The binder covers a surface of a DUF4440 domain-containing protein that is made mostly of loops. It takes in a proline-rich loop, the short helix beyond it, a patch with tryptophan, arginine and tyrosine side chains, and the C-terminal tail. The binder is an 85-residue miniprotein that meets this surface with two helices. Every structure and every change in binding described here is computed, not measured.

Target sequence: MEDSRVWAFEESLWTADADHYREAIDAECLMVVPTAPYVLGGAEAIDAVIHTPRWTKVEMSDRRVTRPQEGLIVVAYHVTASRADAGEYTAWCTSTYRRVEHEVWTVVQHQQTPPIALGE

Starting binder: GELTEEERRILAQIRQLESQMRWLFTDGLRLIEGMAKKVVENGGKDPEEVARPERAFEQYLEQKRLYERILERLERRYERARRRR

A model of the two together, with the target as the first chain:
């Protein structure tokens, strides 16, 4: 999967609906999100999309892609996402994709780390 | 007068934290409400399934209290810096 298609697929995880997630999310997927319950399995991630608004604007920067072995893609990036009435969300993110069949890829890992708020 | 460099830095930290809190405590609550709705739809007969949204809500409140304490500290630091002008 070429880099431009990788980034289009990654963007779809922010903007697309639950039907897309049912196709994109691997049965063995684990996600870590910055709010409780913190760790989601694939089915829970699909349910989360059903119950939360989708992002309407998504910008990804500081993008990196590695291919540690055939059929495995790892991405990292900074996201800035917004919705018309919700304000701006930012995070440092990773995702891992595996090829399950010729030209068919699924997400097996995703993590969001919002910027650390500095105290003292 | 203009903001000092210290005041600008603290205000930027406050704005960043407020932005995070807006998302975390709005979408976080929606996620927990969705988990609870799923329990009702499934009949609420599995004690572990029922417990999961309850535990998530306790975690949500803990996280919210922590962020509120950090914000309060930053606001007091900003006020002290402003008074030194």
């Amino acid at each position: 999967m070429e880099d431009s298609r990788v980034w289009a697929f990654e963007e779809s995880l922010w903007t697309a609906d639950a039907d897309h997630y049912r196709e994109a999310i691997d049965a063995e997927c684990l996600m870590v999100v910055p709010t409780a319950p913190y760790v989601l399995g694939g089915a829970e991630a699909i349910d989360a999309v059903i119950h939360t608004p989708r992002w309407t604007k998504v910008e990804m920067s500081d993008r990196r892609v590695t291919r540690p072995q055939e059929g495995l893609i790892v991405v990292a990036y900074h996201v800035t996402a917004s919705r018309a009435d919700a304000g701006e969300y930012t995070a440092w993110c990773t995702s891992t994709y595996r090829r399950v069949e010729h030209e068919v890829w699924t997400v097996v890992q995703h993590q969001q780390t919002p910027p650390i708020a500095l105290g003292e | 007068g203009e903001l000092t460099e210290e005041e600008r830095r603290i205000l930027a930290q406050i704005r960043q934290l407020e932005s995070q809190m807006r998302w975390l405590f709005t979408d976080g609550l929606r996620l927990i409400e969705g988990m609870a709705k799923k329990v009702v739809e499934n009949g609420g007969k599995d004690p572990e399934e029922v417990a999961r949204p309850e535990r998530a809500f306790e975690q949500y409140l803990e996280q919210k209290r922590l962020y509120e304490r950090i914000l309060e500290r930053l606001e007091r630091r900003y006020e002290r810096a402003r008074r030194r002008r």

Each mutant is made from the running best, initially the starting binder, and compared with it. All mutations are in the binder.

The first mutant examined is L24->N + R30->T + Q59->N. Predicted binding to the target is diminished by it. Binder N24 stays against target P34 and adds a hydrogen bond to target T35, while binder T30 touches target H51 in place of T52 and P53. Binder N59 still meets target Y38, but nearby binder Q63 loses its hydrogen bonds to that tyrosine and to the target P34 backbone. Those losses may outweigh the new bond, and the starting binder is retained.

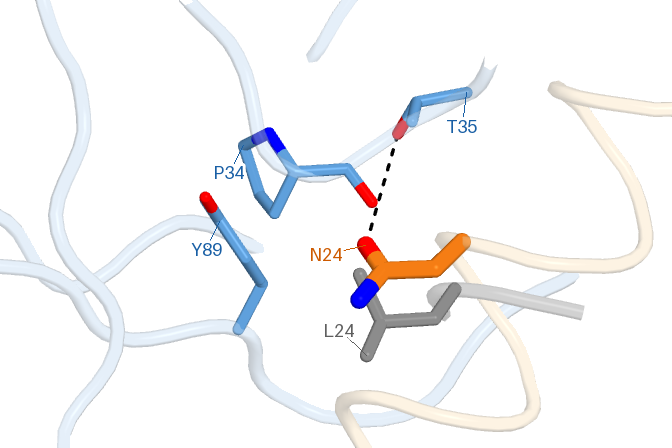
L24->N beside target P34, T35 and Y89, with the old side chain in gray, the new one in orange and target residues in blue. Here and below, any dashes link polar atoms that lie close in one sampled model; only those that persist from model to model count as bonds in the text.

The modeled complex suggests that W23->Y, versus the running best, tightens binding. On binder helix 1, the tryptophan rests against target W55 and Y89. Tyrosine keeps both, extends its contact to target R83, A86, G87 and E88, and hydrogen bonds to the backbone of R83 and G87. The site probably suits a smaller aromatic ring tipped with a hydroxyl that can engage exposed loop backbone. Y23 is carried forward.

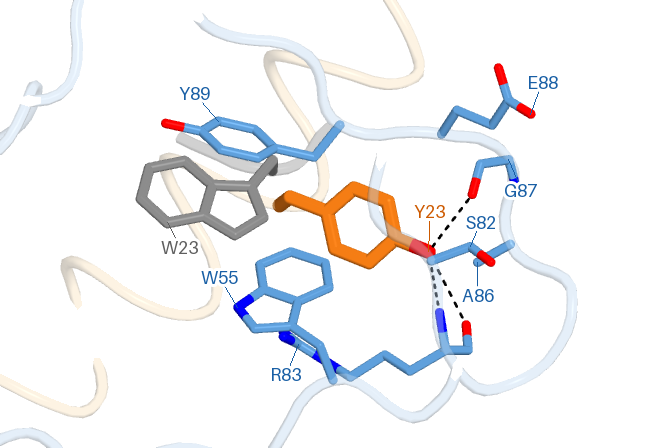
W23->Y among target W55, R83, A86, G87, E88 and Y89.

In the model, Q16->H + R30->L + L31->I seems to help binding. Binder H16 settles against target T90, which the glutamine only grazes. Binder L30 lies on target T52 instead of P53 and removes a positive charge from beside target R83. Binder I31 keeps target A48 and trades P37 and L40 for T52. Relief of charge repulsion is a plausible contributor, though no mutation is isolated. All three join the running best.

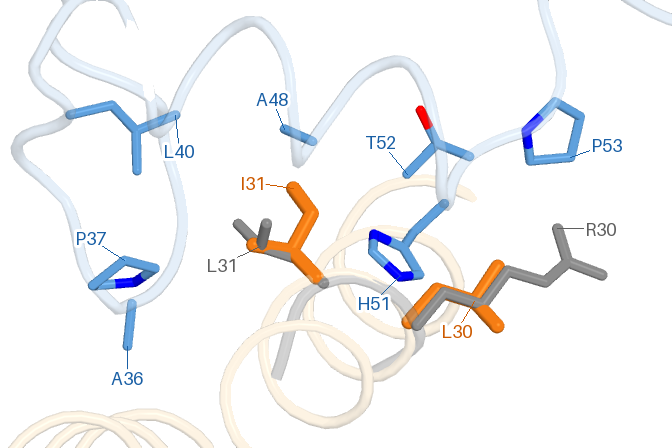
L31->I and R30->L with target P37, L40, A48, T52 and P53.

The short version for L74->K: much worse predicted binding. On helix 2, binder L74 only brushes target A117, and the lysine finds no lasting partner. The binder shifts on the target, and its H16 and Q20 lose contacts with target T90. So faint an original contact hardly explains so large a loss, although the leucine may help hold the binder's shape or placement. L74 stays.

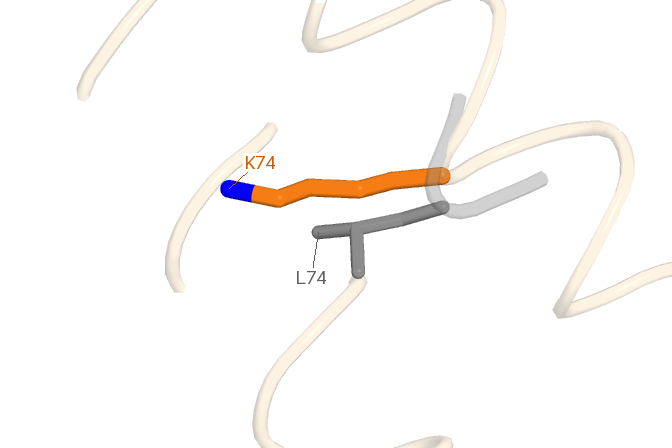
L74->K with the old binder laid onto the new pose and no target residue close enough to draw.

Predicted affinity after L17->F + F25->Y + A56->L is sharply reduced. In the running best, binder L17 has no stable target contact, binder F25 touches target T35, and binder A56 sits against target P37. The mutant cannot be placed on the target with confidence, so there are no new contacts to interpret. All three side chains grow, but crowding is only a guess. The mutant is dropped.

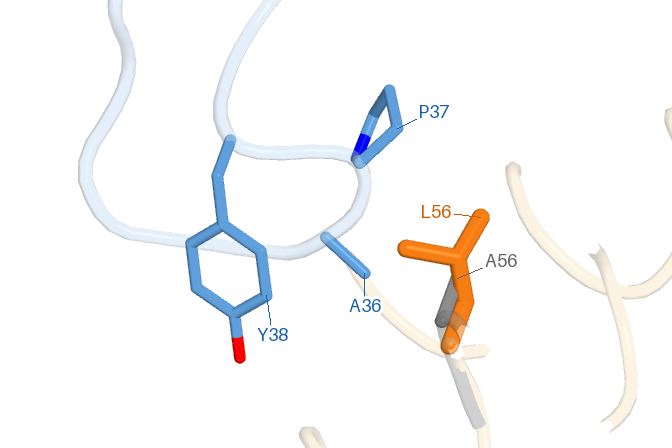
A56->L next to target A36, P37 and Y38.

Here S19->N is examined, and computed binding is essentially unaffected. Binder S19 hydrogen bonds to the backbone of target E88, whereas asparagine leans on target G87. Binder H16 also leaves target T90. This loop edge appears to accept either small polar residue, and S19 is kept.

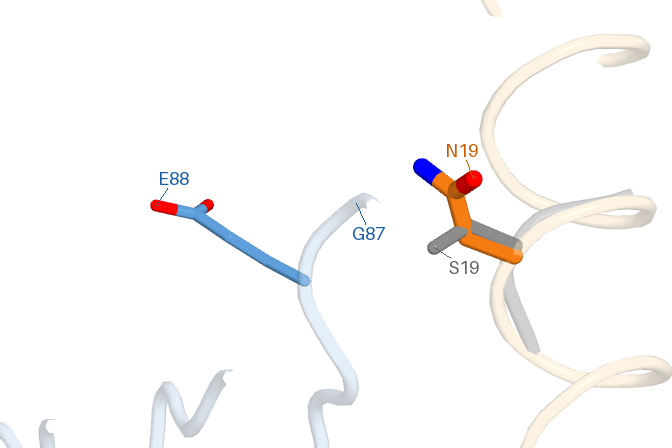
S19->N beside target G87 and E88.

The modeled complex suggests that Q13->E + Q20->F + D27->E loosens binding greatly. Binder E13 nearly loses target A117, while binder E27 preserves the salt bridge to target R83. Binder F20 contacts target Y89 and P114 but cannot make the glutamine's hydrogen bonds to target T90. Binder S19 and Y23 also lose backbone partners, at target E88 and R83 respectively. A bulky ring may disturb this polar network, though the other mutations could share the blame. None is kept.

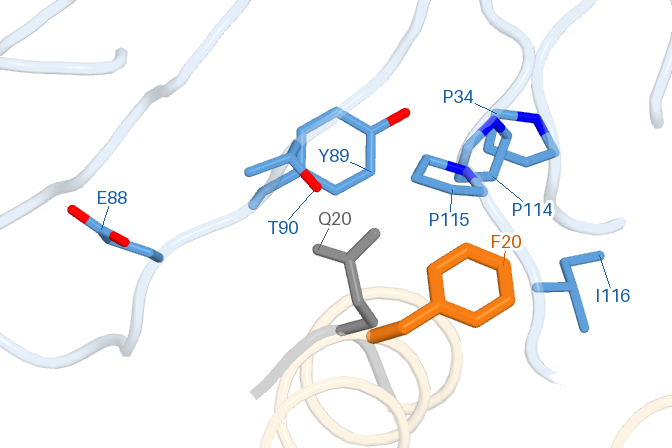
Q20->F among target Y89, T90, P114, P115 and I116.

E41->A seems not to matter for predicted binding. Neither glutamate nor alanine at this helix 1 position keeps a contact with the target, which fits the result. The running best stands.

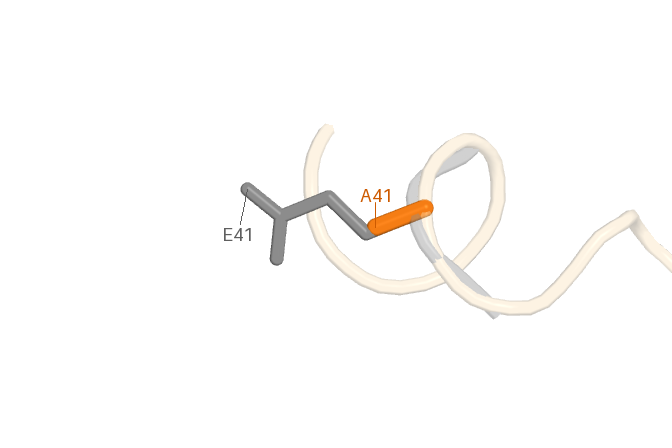
E41->A, with no target residue near enough to be shown.

In short, S19->N + Q20->L + L24->V likely brings no change in modeled binding. Binder N19 touches target G87 and this time retains the bond to the target E88 backbone. Binder L20 gives up hydrogen bonding to target T90 and lies against target Y89, P114 and I116. Binder V24 holds target P34 and T35 but no longer reaches Y89 or P114. New nonpolar contact, together with a bond from binder H16 to the target P115 backbone, may offset the losses. The mutant is not adopted.

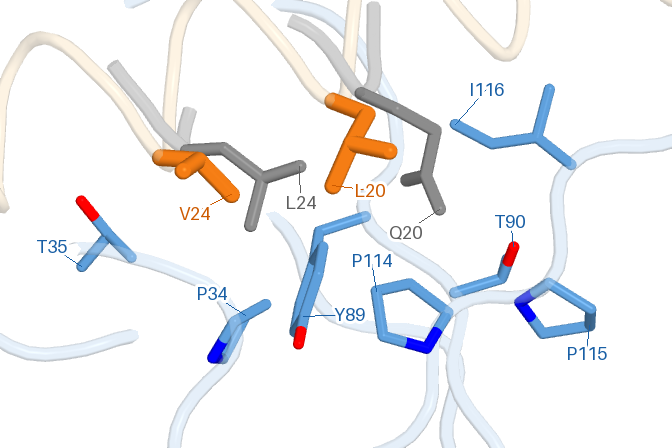
Q20->L and L24->V with target P34, T35, Y89, T90, P114 and I116.

Expected affinity after E6->R is about unchanged. Near the start of binder helix 1, neither side chain finds a steady partner on the target in this background, so the charge reversal has little to act on. The running best keeps E6.

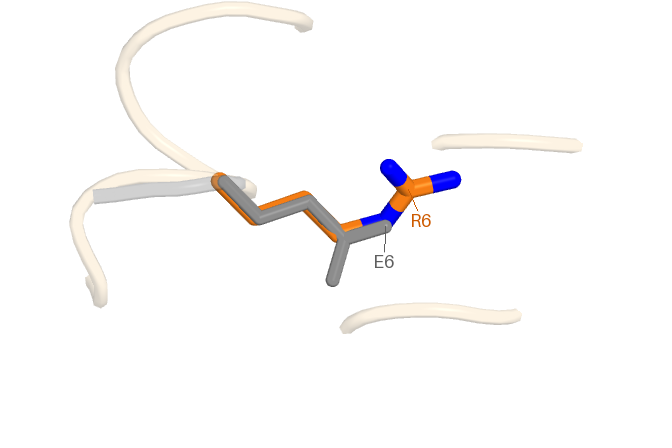
E6->R, with no target residue within drawing distance.

The next mutant examined is Q13->I + L30->S + Q59->F. Predicted binding is greatly diminished. Binder I13 loses target A117, and binder S30 only skims target H51 and T52, where leucine rests properly on T52. Binder F59 stays on target Y38, while binder H16 and Q20 lose contacts with target T90. Thinner packing at separate points along helix 1 may be responsible. The running best is unaltered.

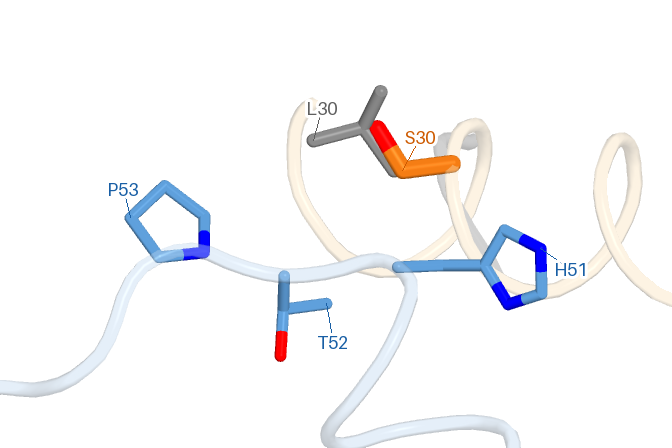
L30->S near target H51, T52 and P53.

The model suggests that K38->E, versus the running best, does not appreciably change binding. Binder K38 forms a salt bridge with target D47, and glutamate puts a like charge there instead. Elsewhere, binder L74 gains target L118 and binder H16 loses target T90. The ion pair seems to contribute little, as is common when water can screen the charges. K38 remains.

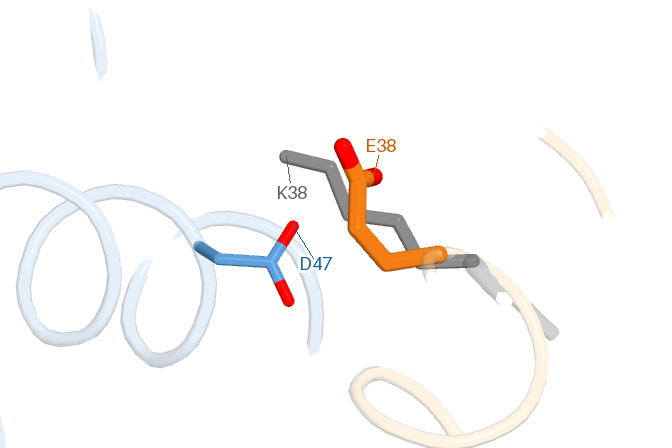
K38->E beside target D47.

Q20->H + L24->E + R52->Y seems to hurt computed binding. Binder H20 reproduces the glutamine's hydrogen bonds to target T90. Binder Y52 keeps the bond to the target V39 backbone, with packing against target P37 and E44 replacing a salt bridge. Binder E24 loses target T35 and P114, and binder F25 and Q63 also come away from T35. A carboxylate beside the rings of target P34 and Y89 is a reasonable suspect, though it is not tested alone. The mutant is set aside.

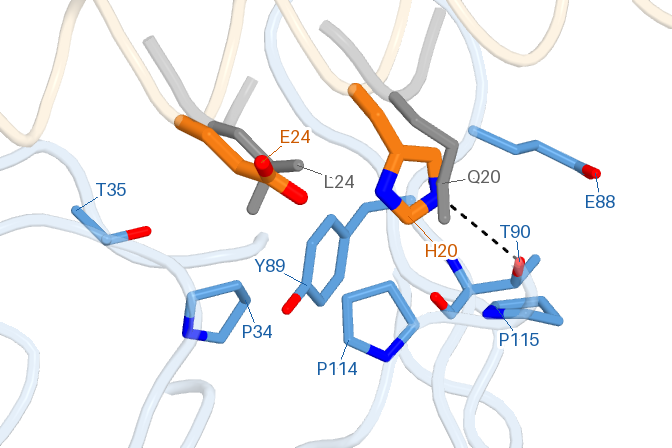
Q20->H and L24->E among target P34, T35, Y89, T90 and P114.

The short version for M35->F: likely no change in predicted binding. Binder M35 touches target P37, and phenylalanine adds target L40 and E44, while binder H16 slips off target T90. The wider contact brings no evident benefit, so M35 stays.

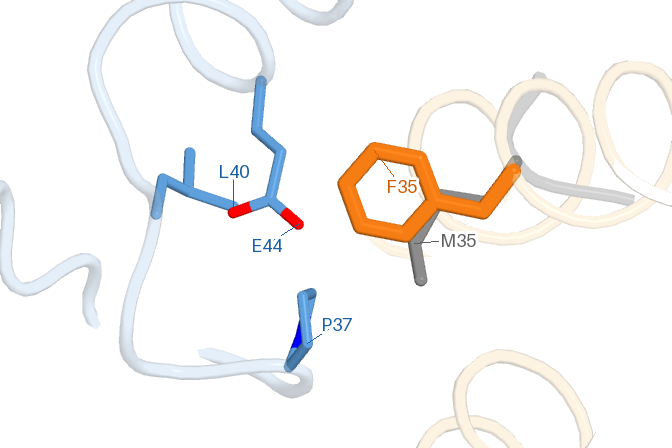
M35->F with target P37, L40 and E44.

Modeled affinity after R52->Q is about the same. Binder R52 bonds to the target V39 backbone and pairs with target E44, whereas glutamine makes no lasting contact. These interactions appear dispensable, and the running best stands.

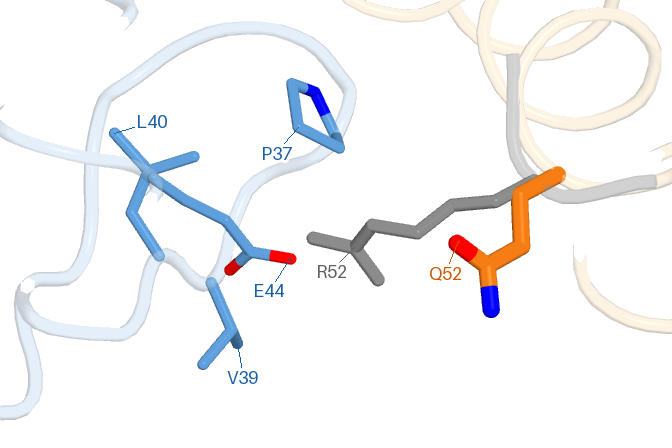
R52->Q near target P37, V39, L40 and E44.

Here H16->L + L17->F + Q59->M is examined, and it diminishes predicted binding. Binder L16 moves from target T90 to P115, binder F17 finds no steady partner, and binder M59 touches target P37 as well as Y38. Meanwhile, binder Q20 loses its side-chain bond to target T90 and binder L24 loses target P114. The added nonpolar contact apparently fails to compensate, and nothing is carried forward.

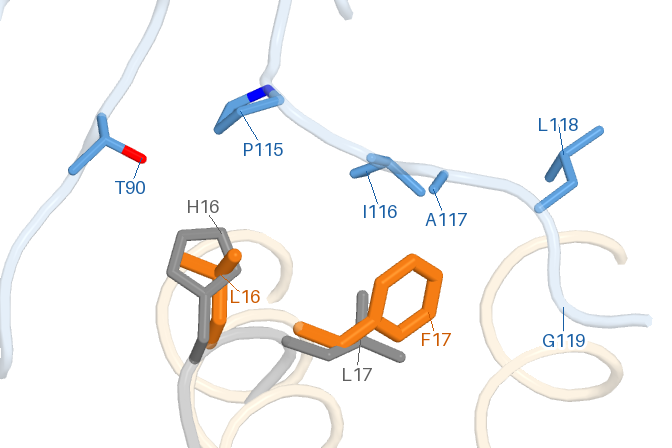
H16->L and L17->F with target T90, P115, I116, A117 and L118.

The modeled complex suggests that E6->R + L17->D + R77->Q tightens binding. None of the old side chains holds the target steadily, and all the new ones engage its tail. Binder R6 forms a salt bridge with target E120, and binder Q77 bonds to that residue's backbone. Binder D17 lies against target I116 and A117 and bonds to the A117 backbone. Binder H16 and Q20 also gain bonds to the target P115 backbone. Since E6->R alone is neutral, the gain probably needs one or both of its companions, whose polar groups suit exposed backbone. This mutant becomes the running best.

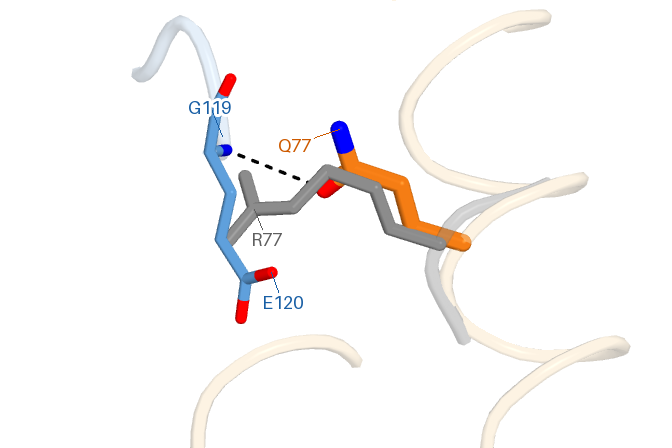
R77->Q beside target G119 and E120.

Q20->M + L24->S + I70->V seems to hurt predicted binding badly. Binder M20 touches target P34 and P114 but forfeits the hydrogen bonds to target T90 and P115. Binder S24 keeps only target T35, and binder V70 falls short of target I116 and L118. Binder R6 and D17 lose their bonds to the tail as well, suggesting that this grip depends on the surrounding packing. The mutant is discarded.

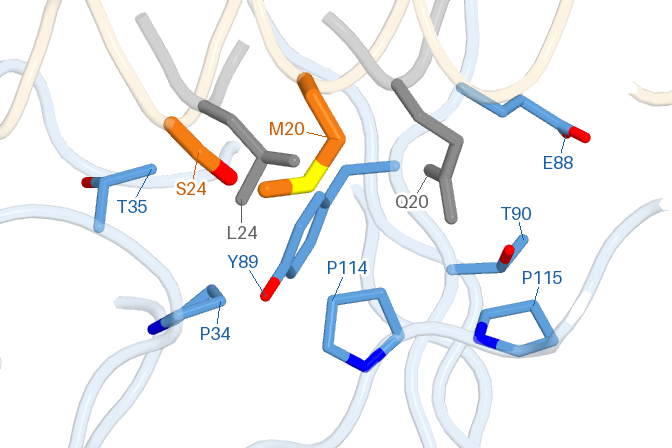
Q20->M and L24->S among target P34, T35, Y89, T90, P114 and P115.

In brief, I32->K is predicted to bind worse. Binder I32 rests on target A36, while lysine hydrogen bonds to target T35 and the A36 backbone. Binder helix 2 gains some contact with this loop, but binder L24, F25 and Q63 all stop packing against target T35. The new bonds seem a poor exchange for that fit, so I32 is retained.

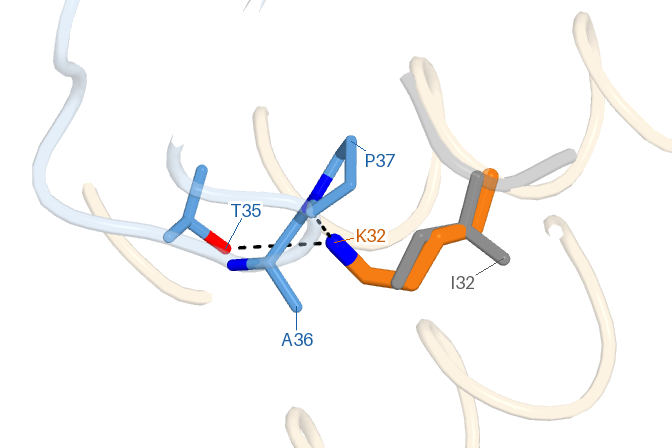
I32->K next to target T35, A36 and P37.

The best design overall carries E6->R + Q16->H + L17->D + W23->Y + R30->L + L31->I + R77->Q. Its interface is modeled with confidence, and it is predicted to bind far better than the starting binder.

Final binder: GELTERERRILAQIRHDESQMRYLFTDGLLIIEGMAKKVVENGGKDPEEVARPERAFEQYLEQKRLYERILERLERQYERARRRR

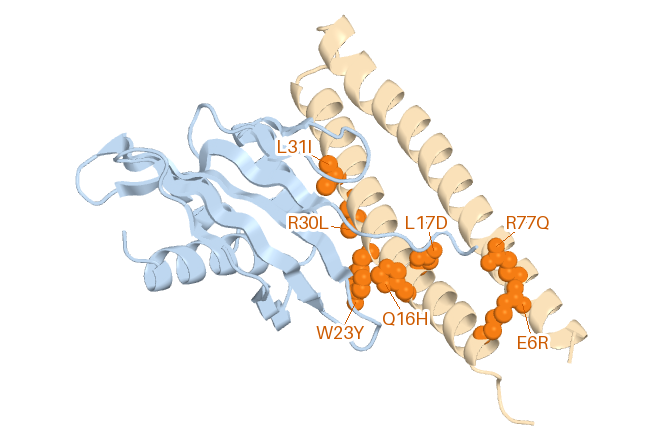
The whole final complex, with the target in pale blue, the binder in pale orange and side chains that differ from the start as orange spheres.

The predictions favor an interface carried mainly by binder helix 1. The clearest preference is for tyrosine over tryptophan at binder position 23, against target W55 and Y89. Evidence from combined mutations points to aliphatic side chains at binder 24, by target P34, and at binder 30 and 31, by target T52. Binder 32 does better as isoleucine than as lysine. At binder 20, glutamine links target T90 to the tail, although leucine is tolerated in one combination.

Along the target's tail, the predictions favor polar partners, with binder R6, D17 and Q77 taken as a set and nonpolar I70 and L74 left in place. The salt bridges from binder 38 and 52 can each be given up at little predicted cost, and binder 35 and 41 also allow change. Lysine at binder 32 or 74 is best avoided. With less certainty, because they appear only in combinations, so are polar or charged residues at binder 24, small polar ones at 30, phenylalanine at 17 or 20, and replacements for binder Q59.